Scientist: Here are the sequences we're discussing. The target is a KTSC domain-containing protein from Ideonella, possibly just one domain of it: MPSPPKPVATLDCQTLDGRTIFVTVAKEGRLYHLSTPGERSHICHPSVSSLDGVRREILLVYRARVVPTI
The starting binder is an antibody Fv, with a heavy chain (HC) and a light chain (LC), each numbered straight through from its first residue: VH: EVQLVESGGGLVQPGGSLRLSCAASGFFFSNYLMNWVRQAPGKGLEWVSYINPGGDDTYYADSVKGRFTISRDNAKNSLYLQMNSLRAEDTAVYYCARGAGGIAVPGNLQPFYYWGQGTLVTVSS VL: DIVMTQSPLSLPVTPGEPASISCRSSQSLELPWGYYSLDWYLQKPGQSPQLLIYLISYRVSGVPDRFSGSGSGTDFTLKISRVEAEDVGVYYCMQTKPPPTFGQGTRLEIK

Folding the sequences together gives this model.
């Protein structure tokens, strides 16, 4: 049985229409999983292996950007 | 795995009615805004309608407004399109479509990442 | 409604050569932080459409890097650096400010 995805971060994001959402990033082996409350995880494409790749998936999946740190 | 399967297409006379269905699986259907998109034979894509997750906020292309009704049954993971007063120009393959994921809201529409195989509606006398 | 106009409508290409498809919108597609609500689809013969590029220039995972998108304001371009036989089909741009609208399509063919 595969292990459940292990959370590695929760990212503050803003949708492109200006709403705040929180995206949990988890790993199951080499696969990144993205989730928000009340939704099944989105499994990123296996080629996603970096934070930049995760940010692009967040743009695709949620129409949102990760809030920059100042 | 996300799957969308349309059904209910067929041949109908002008002025007739059809009800299309889209069976959804592999995701929490009730969390997603859903769309119908159509394509007349040999022609381009035309967005038809969307419905919000709760089923209470709908929007239609002008070409179908007043004749088509989008609905959903979240308990059955199903999306519907009731098409009334059909015209020859409604002849098309009808696709159901969903964004890639996340919270879908009308003001922040996602591109259509998941598509069904389509169901053909032919309106001909 | 925002009108999307594609050119050319028919694009015969020799394999290995570049291709360029233009899409213009009747209104600005600008979103906050310099994003634009413009996406590209490919419909291969006999298939449902598939998303290639979102927000002008972001490739869907698995789409080859020979596909690139660019543009701003109301003018957008999809480029294929070296066309392959598997790239045959109809390319659509779409904007996602409600109501969503598509360009009329560009049929890419091998000559």
């Amino acid at each position: 049985m595969p292990s459940p995805p292990k959370p590695v971060a929760t990212l503050d994001c803003q949708t492109l229409d200006g709403r705040t959402i929180f995206v949990t990033v988890a790993k199951e082996g080499r696969l990144y999983h993205l989730s928000t409350p009340g939704e099944r995880s989105h499994i990123c494409h296996p080629s996603v292996s970096s934070l930049d790749g995760v940010r692009r998936e967040i743009l695709l999946v949620y129409r949102a950007r990760v809030v920059p740190t100042i | 795995e996300v799957q969308l399967v349309e059904s209910g297409g067929g041949l109908v006379q002008p002025g007739g009615s059809l009800r299309l269905s889209c069976a959804a699986s592999g995701f929490f259907f009730s969390n997603y805004l859903m769309n119908w998109v159509r394509q007349a034979p040999g022609k381009g894509l035309e967005w038809v309608s969307y419905i919000n997750p709760g089923g209470d906020d709908t929007y239609y292309a002008d070409s179908v407004k007043g004749r088509f009704t989008i609905s959903r049954d979240n308990a059955k993971n199903s999306l519907y399109l009731q098409m009334n007063s059909l015209r020859a120009e409604d002849t098309a393959v009808y696709y159901c479509a969903r964004g890639a994921g996340g919270i879908a809201v009308p003001g922040n529409l996602q591109p259509f990442y998941y598509w069904g195989q389509g169901t053909l509606v032919t309106v001909s006398s | 409604d925002i009108v999307m106009t594609q050119s050319p409508l028919s694009l015969p290409v020799t394999p290995g050569e570049p291709a360029s498809i233009s899409c213009r919108s009747s209104q600005s597609l600008e979103l906050p932080w310099g994003y634009y609500s413009l996406d590209w689809y490919l419909q291969k013969p006999g298939q449902s459409p598939q998303l290639l590029i979102y927000l002008i220039s972001y490739r869907v995972s698995g789409v080859p890097d020979r596909f690139s998108g660019s543009g701003s304001g109301t003018d957008f371009t999809l480029k294929i650096s070296r066309v392959e036989a598997e790239d045959v089909g109809v390319y659509y741009c779409m904007q996602t400010k409600p109501p969503p609208t598509f360009g009329q399509g560009t049929r890419l063919e091998i000559k």
Where on the target does it sit?

Colleague: On a surface built from the target's helical stretch R56 to Y62, strand residues such as T15, R19, I21 and R65, and loops containing L16, D17, G38 to R40, H45 and R63. It mixes greasy patches, mainly L16, L59, L60 and V61, with many arginines and a few acids. In the starting model, HC CDR-H1 reaches the G38 to R40 loop, CDR-H3 runs along L60, V61 and R63, and the light chain covers L16, L59 and the helix. Structures and binding effects alike are computed estimates, and only experiments could confirm them.

Scientist: Take the mutant with HC F28T in CDR-H1 and HC G102P in CDR-H3. Should we consider it a downgrade from the template?

Colleague: No, it's a predicted upgrade, and it becomes the new template. F28 lies against target E39 and R40, while T28 only grazes R40. G102 makes a backbone H-bond to E39; P102 instead rests against E39 and Y62. Proline's larger nonpolar surface may help there, but the changes come together, so neither earns the credit alone. Nearby, HC V105 and P106 gain contact with target D17, while LC D39 loses its salt bridge with R63.

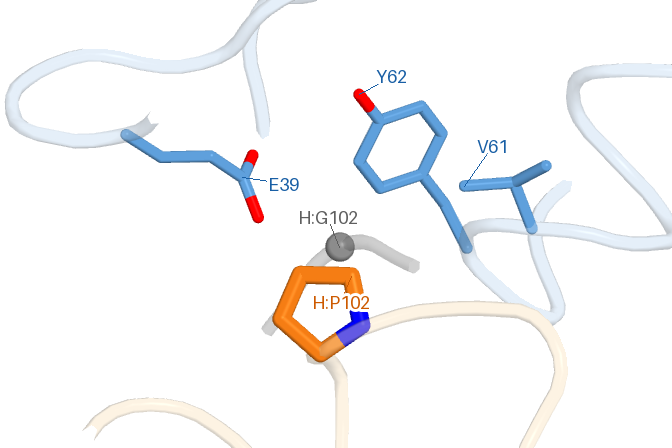
HC G102P in close-up, with the old side chain in gray, the new one in orange and target residues E39, V61 and Y62 in blue. Here and below, any dashes link polar atoms that lie close in one sampled model; the discussion ignores those that don't recur across predictions.

Scientist: Next, HC L33A in CDR-H1 with LC W33N in CDR-L1 and LC K97L in CDR-L3. How does this mutant rank against the template?

Colleague: Far below it, by prediction, so the template stays. LC W33 is the one with a clear role: its broad aromatic side chain covers target Q14, T15, L16 and R65. HC L33 and LC K97 make no lasting contact with the target. The mutant has no reliable modelled interface, so the contacts can't say which change does the harm.

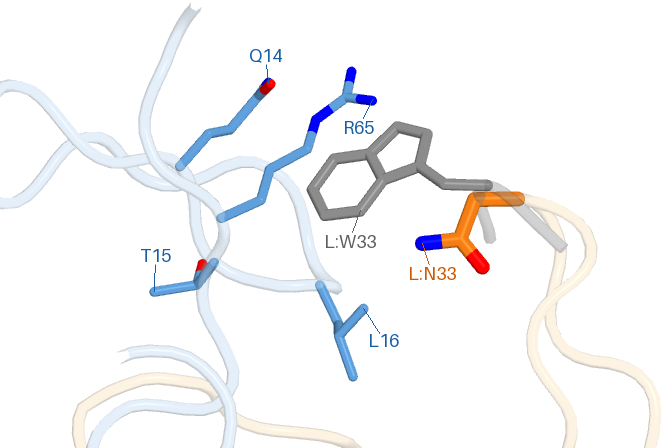
LC W33N laid onto the earlier design's pose, near target residues Q14, T15, L16 and R65.

Scientist: Suppose we make HC T28W, in CDR-H1, with HC G101I and I103V, both in CDR-H3. Would binding suffer?

Colleague: Yes, predicted binding would suffer, and the template is kept. That's despite new contacts: W28 lies on target R40, I101 reaches H42, V61 and Y62, and V103 touches I21, T36 and Y62. Against that, HC A100 loses L60, N108 loses its H-bond to R63, and Q110 loses its H-bond to the backbone of V61. The added bulk may push those neighbors out of place, though the trio can't be separated.

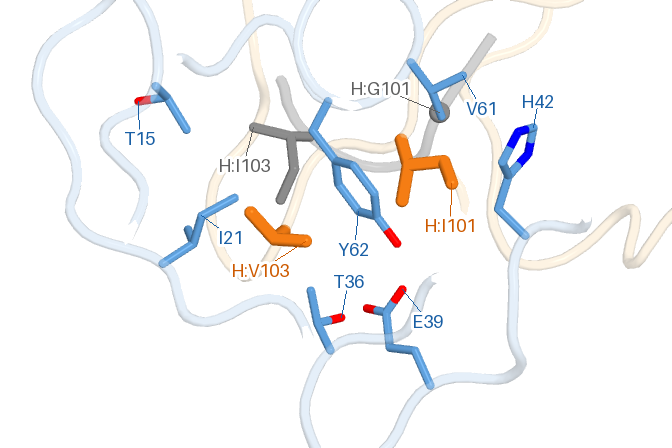
HC G101I and I103V beside target residues including I21, H42, V61 and Y62.

Scientist: HC N108L is a single change in CDR-H3. Keep it or drop it?

Colleague: Either way; predicted binding barely shifts, and the template stays as it is. N108 has a side-chain H-bond to target R63. L108 can't make one, and merely brushes L16 and R63. The polar contact seems to be worth little here, or else the leucine's greasy surface makes up for it.

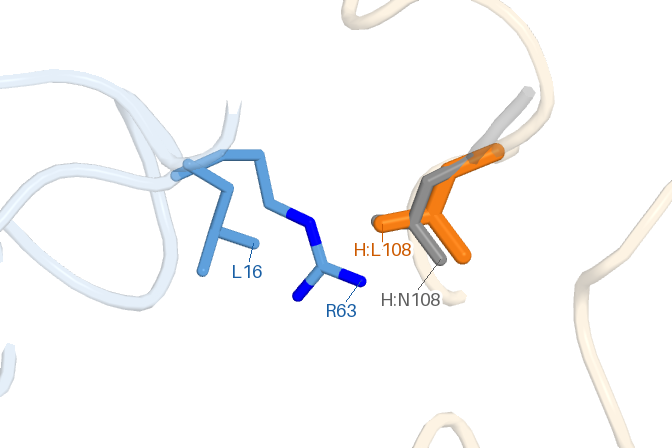
HC N108L beside target residues L16 and R63.

Scientist: Is HC F27M, at the edge of CDR-H1, together with HC P106G in CDR-H3, a gain-of-affinity mutant?

Colleague: No, predicted affinity is about the same, so the template doesn't change. Residue 27 only skims target R40, as phenylalanine or as methionine. P106 rests on D17, whereas G106 makes a backbone H-bond to it. That bond may offset losses elsewhere in CDR-H3, where I103 leaves Y62, A104 gives up its backbone H-bond to R19, and N108 lets go of R63.

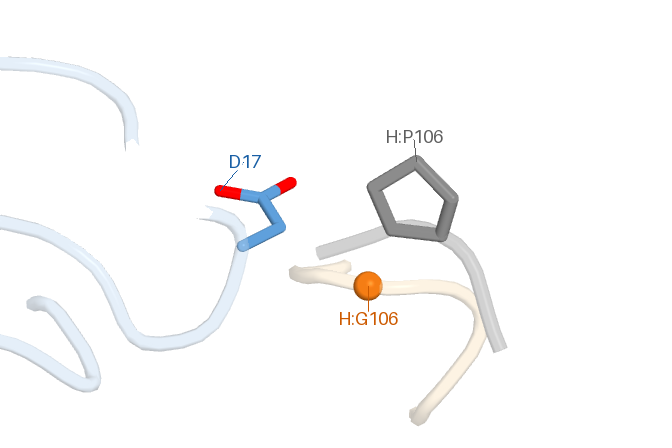
HC P106G beside target residue D17.

Scientist: Now HC G101S and Q110G, both in CDR-H3, with LC W33F in CDR-L1. Is this mutant a downgrade from the template?

Colleague: Yes, a large one by prediction, and the template stands. Q110's side chain H-bonds to the backbone of target V61 and lies along R63. Glycine has no side chain to do either, which may contribute to the fall. G101 only skims V61, and LC W33 covers Q14, T15, L16 and R65. The mutant's own interface isn't modelled reliably, so blame can't be divided among the changes.

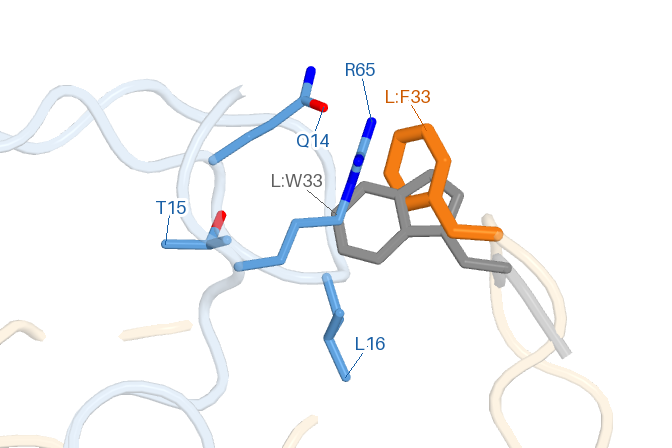
LC W33F beside target residues Q14, T15, L16 and R65.

Scientist: LC I56A trims a side chain in CDR-L2. Where does it rank against the template?

Colleague: Above it, by prediction, and it's carried forward as the new template. Neither I56 nor A56 makes a lasting contact with the target. The one listed gain is next door, where LC L55 now rests on target R63. The smaller side chain may let that loop settle better, but the contacts don't really explain the result.

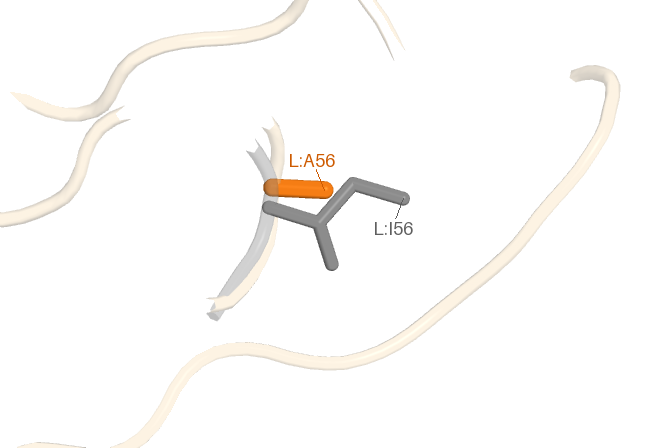
LC I56A, with no target residue close enough to be drawn.

Scientist: What about LC W33N by itself, on that template? Would binding suffer?

Colleague: No, predicted binding would hold about steady, and the template remains. W33 covers target Q14, T15, L16 and R65, while N33 only touches the edges of L16 and R65. LC Y35 picks up R65 and HC Y32 picks up E39, which may compensate, although LC Y58 loses R56. So the broad aromatic surface looks dispensable here, and W33N alone is unlikely to account for the steep fall of the earlier mutant that carried it with HC L33A and LC K97L.

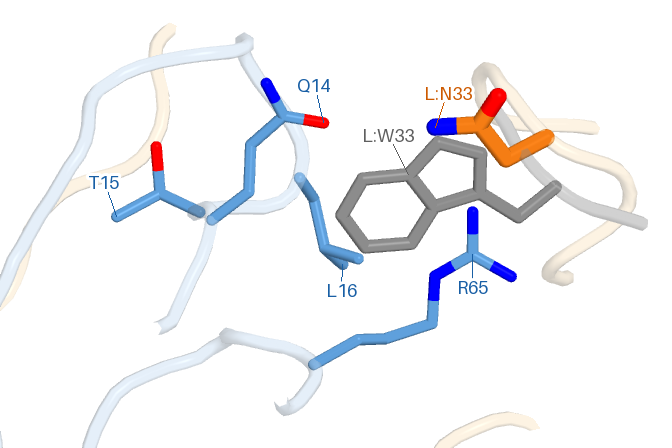
LC W33N beside target residues Q14, T15, L16 and R65.

Scientist: Combine LC W33N with HC N108L and a new CDR-H3 change, HC P106K. Keep that mutant or drop it?

Colleague: Keep it; predicted binding improves, and all of its changes enter the new template. N33 now has a side-chain H-bond to the backbone of target L16, and K106 has a backbone H-bond to D17. L108 still only brushes L16 and R63. W33N and N108L each look neutral alone on earlier templates, so the gain may come from P106K or from the combination. Lysine's positive charge should suit the neighborhood of acidic D17, though no salt bridge is modelled.

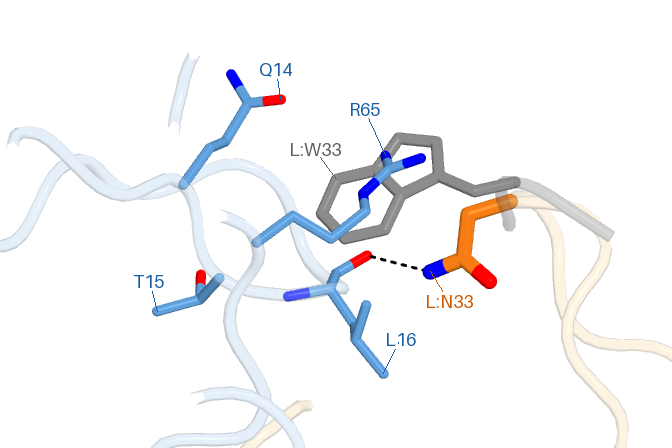
LC W33N beside target residues Q14, T15, L16 and R65, in the mutant that also carries HC P106K and N108L.

Scientist: Is HC G101V with HC V105R, both in CDR-H3, a gain-of-affinity mutant?

Colleague: No, predicted affinity drops sharply, and the template is kept. V105 nestles against target L16, D17 and R63. Arginine there is larger and brings positive charge close to R63, a likely source of repulsion. G101 only skims V61, and valine adds bulk. With no dependable model of the mutant's interface, the two effects can't be told apart.

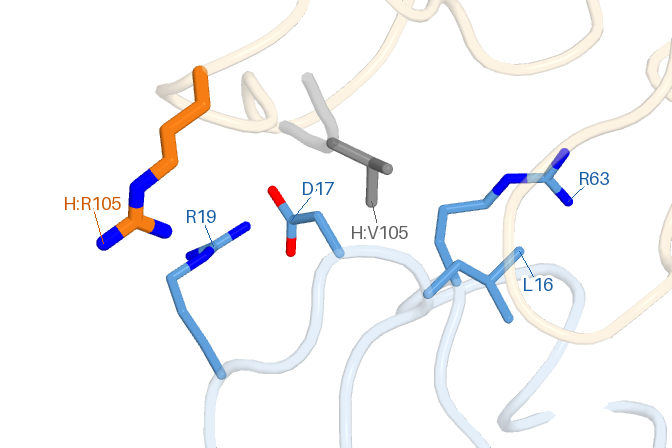
HC V105R laid onto the earlier design's pose, near target residues L16, D17, R19 and R63.

Scientist: Consider HC P111D in CDR-H3 with LC L55N and S61G in CDR-L2. Is it a downgrade from the template?

Colleague: Yes, a steep one by prediction, and the template doesn't move. LC L55 lies on target L59 and R63, and LC S61 touches H45 while its side chain H-bonds to E57. Glycine can't make that side-chain bond, and asparagine is a more polar partner for L59, so lost contacts may well matter. HC P111 makes only slight contact with L60 and R63. The mutant's pose is unreliable, and no single change can be blamed.

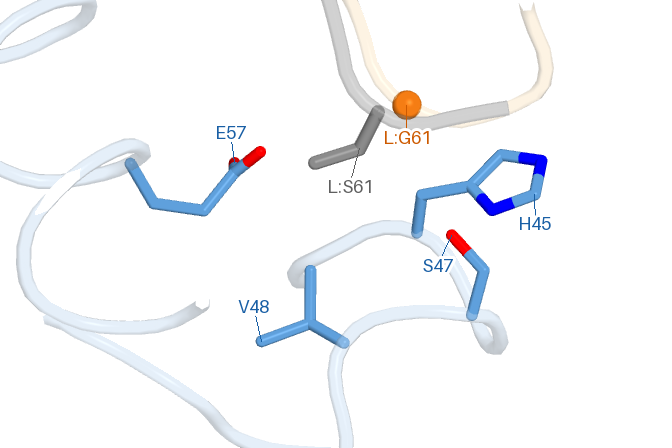
LC S61G laid onto the earlier design's pose, near target residues H45, S47, V48 and E57.

Scientist: HC G101S with HC A104P keeps to CDR-H3. How does it rank?

Colleague: Far below the template, by prediction, so the template carries on. Locally it looks fine: S101 gains a side-chain H-bond to the backbone of target V61, and residue 104 keeps its backbone H-bond to R19. The losses are elsewhere, with HC P102 leaving Y62 and LC Y35 leaving R65. Proline's stiffness may disturb the loop, but the contacts don't account for so large a drop.

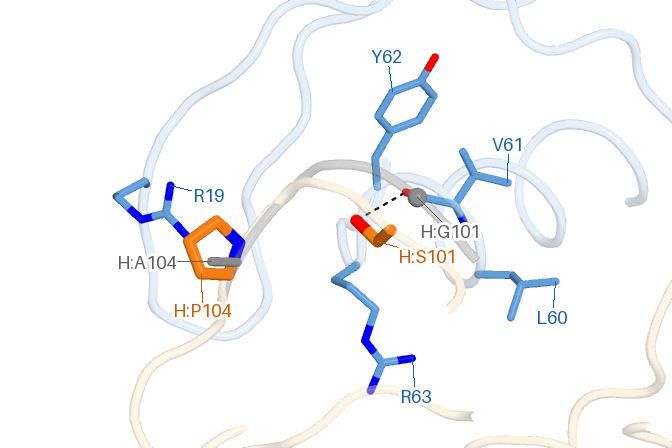
HC G101S and A104P beside target residues R19, L60, V61, Y62 and R63.

Scientist: Back to position 108 in CDR-H3, now with HC L108W. Would binding to the target suffer?

Colleague: No, predicted binding would actually improve, and this mutant becomes the template. Oddly, W108 has no lasting contact with the target, where L108 at least brushed L16 and R63. The gains are around it: HC T28 H-bonds through its side chain to the backbone of R40, I103 reaches I21, and Q110 adds an H-bond to the backbone of L60. The large aromatic ring may help indirectly, by steadying the binder's own loops.

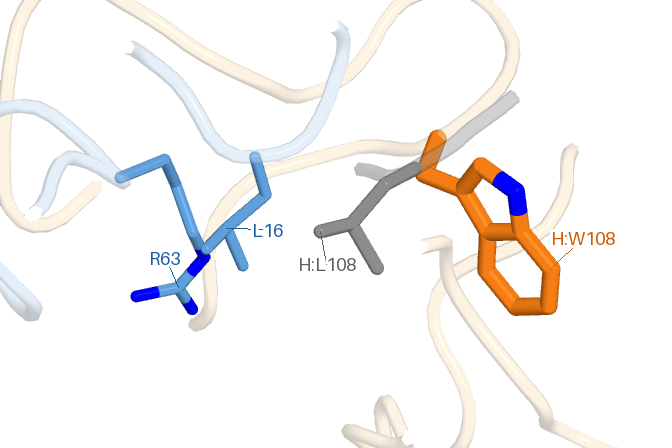
HC L108W beside target residues L16 and R63.

Scientist: Then HC Q110D in CDR-H3, with LC Y54W in the framework and LC Y58M in CDR-L2. Keep or drop?

Colleague: Drop it; predicted binding suffers badly, and the template holds. D110 does form a salt bridge with target R63, but Q110's H-bonds to the backbone of L60 and V61 are gone. W54 covers L59, L60 and R63 yet lacks Y54's side-chain H-bond to the backbone of R56. M58 still touches L59 and adds R56. HC T28 and N31 also lose their H-bonds to the G38 to R40 loop. The new charge pair apparently doesn't repay the lost H-bonds, though the changes can't be separated.

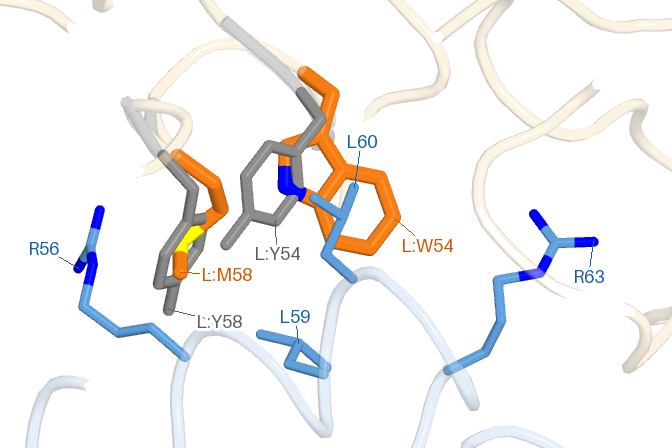
LC Y54W and Y58M beside target residues R56, L59, L60 and R63.

Scientist: And LC P32F, a single change in CDR-L1: is it a gain-of-affinity mutant?

Colleague: No, it sharply reduces predicted affinity, so the template stays. P32 rests on target L16; F32 covers L16 and D17, so the local contact grows. But HC I103 loses I21, Q110 loses the backbone of L60, and LC L55 loses R63. The bulkier ring may shift how the chains sit together.

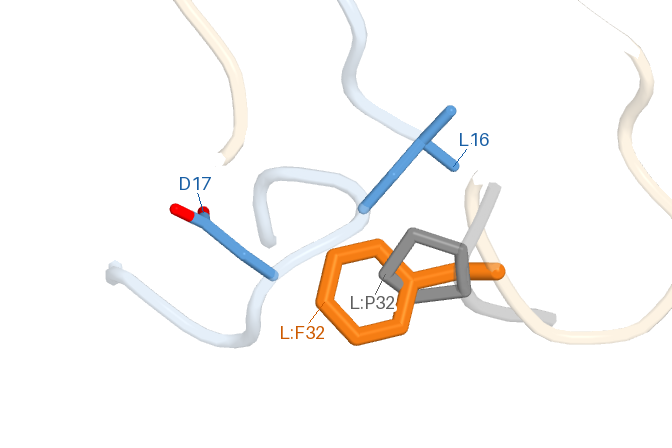
LC P32F beside target residues L16 and D17.

Scientist: So which design ends up on top?

Colleague: The template that took on HC L108W. Relative to the start it carries HC F28T, G102P, P106K and N108W, plus LC W33N and I56A, and its predicted binding is far better than the starting design's. Its sequence is: VH: EVQLVESGGGLVQPGGSLRLSCAASGFTFSNYLMNWVRQAPGKGLEWVSYINPGGDDTYYADSVKGRFTISRDNAKNSLYLQMNSLRAEDTAVYYCARGAGPIAVKGWLQPFYYWGQGTLVTVSS VL: DIVMTQSPLSLPVTPGEPASISCRSSQSLELPNGYYSLDWYLQKPGQSPQLLIYLASYRVSGVPDRFSGSGSGTDFTLKISRVEAEDVGVYYCMQTKPPPTFGQGTRLEIK

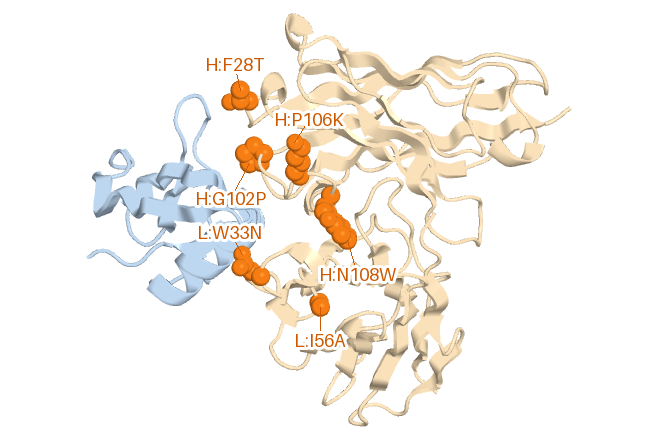
The whole final complex, with the target in pale blue, the binder in pale orange and the side chains that differ from the start as orange spheres.

Scientist: What does this target want from a binder, then?

Colleague: The predictions favor small or polar side chains in CDR-H1 facing the G38 to R40 loop: T28, N31 and Y32 all H-bond there in the final model. In CDR-H3 they favor nonpolar residues against the greasy patches, with A100 and Y113 on L60, P102 and I103 on Y62, and V105 by L16 and D17. Q110 looks worth keeping for its H-bonds to the L60 and V61 backbone, since the mutants with glycine or aspartate there both fall far, though always alongside other changes. Glycine at HC 101 looks safest too: isoleucine, serine and valine each appear only in losing combinations.

On the light chain, the predictions favor keeping Y54, L55, Y58 and S61 over the helix and H45, again with the doubt that their replacements were never tried singly. Position 33 doesn't need its tryptophan, and asparagine serves well. The clearest single-change lessons are to keep P32 rather than a bulky phenylalanine, to prefer alanine at LC 56, and to prefer tryptophan over leucine at HC 108, even though neither of those last two touches the target steadily.

As for what to avoid, be wary of positive charge pressed against R63, of bulk where a small residue fits, and of giving up side-chain H-bonds to the target's backbone for a new salt bridge. More contact at the changed residue doesn't guarantee better predicted binding; the rest of the interface has to stay in place.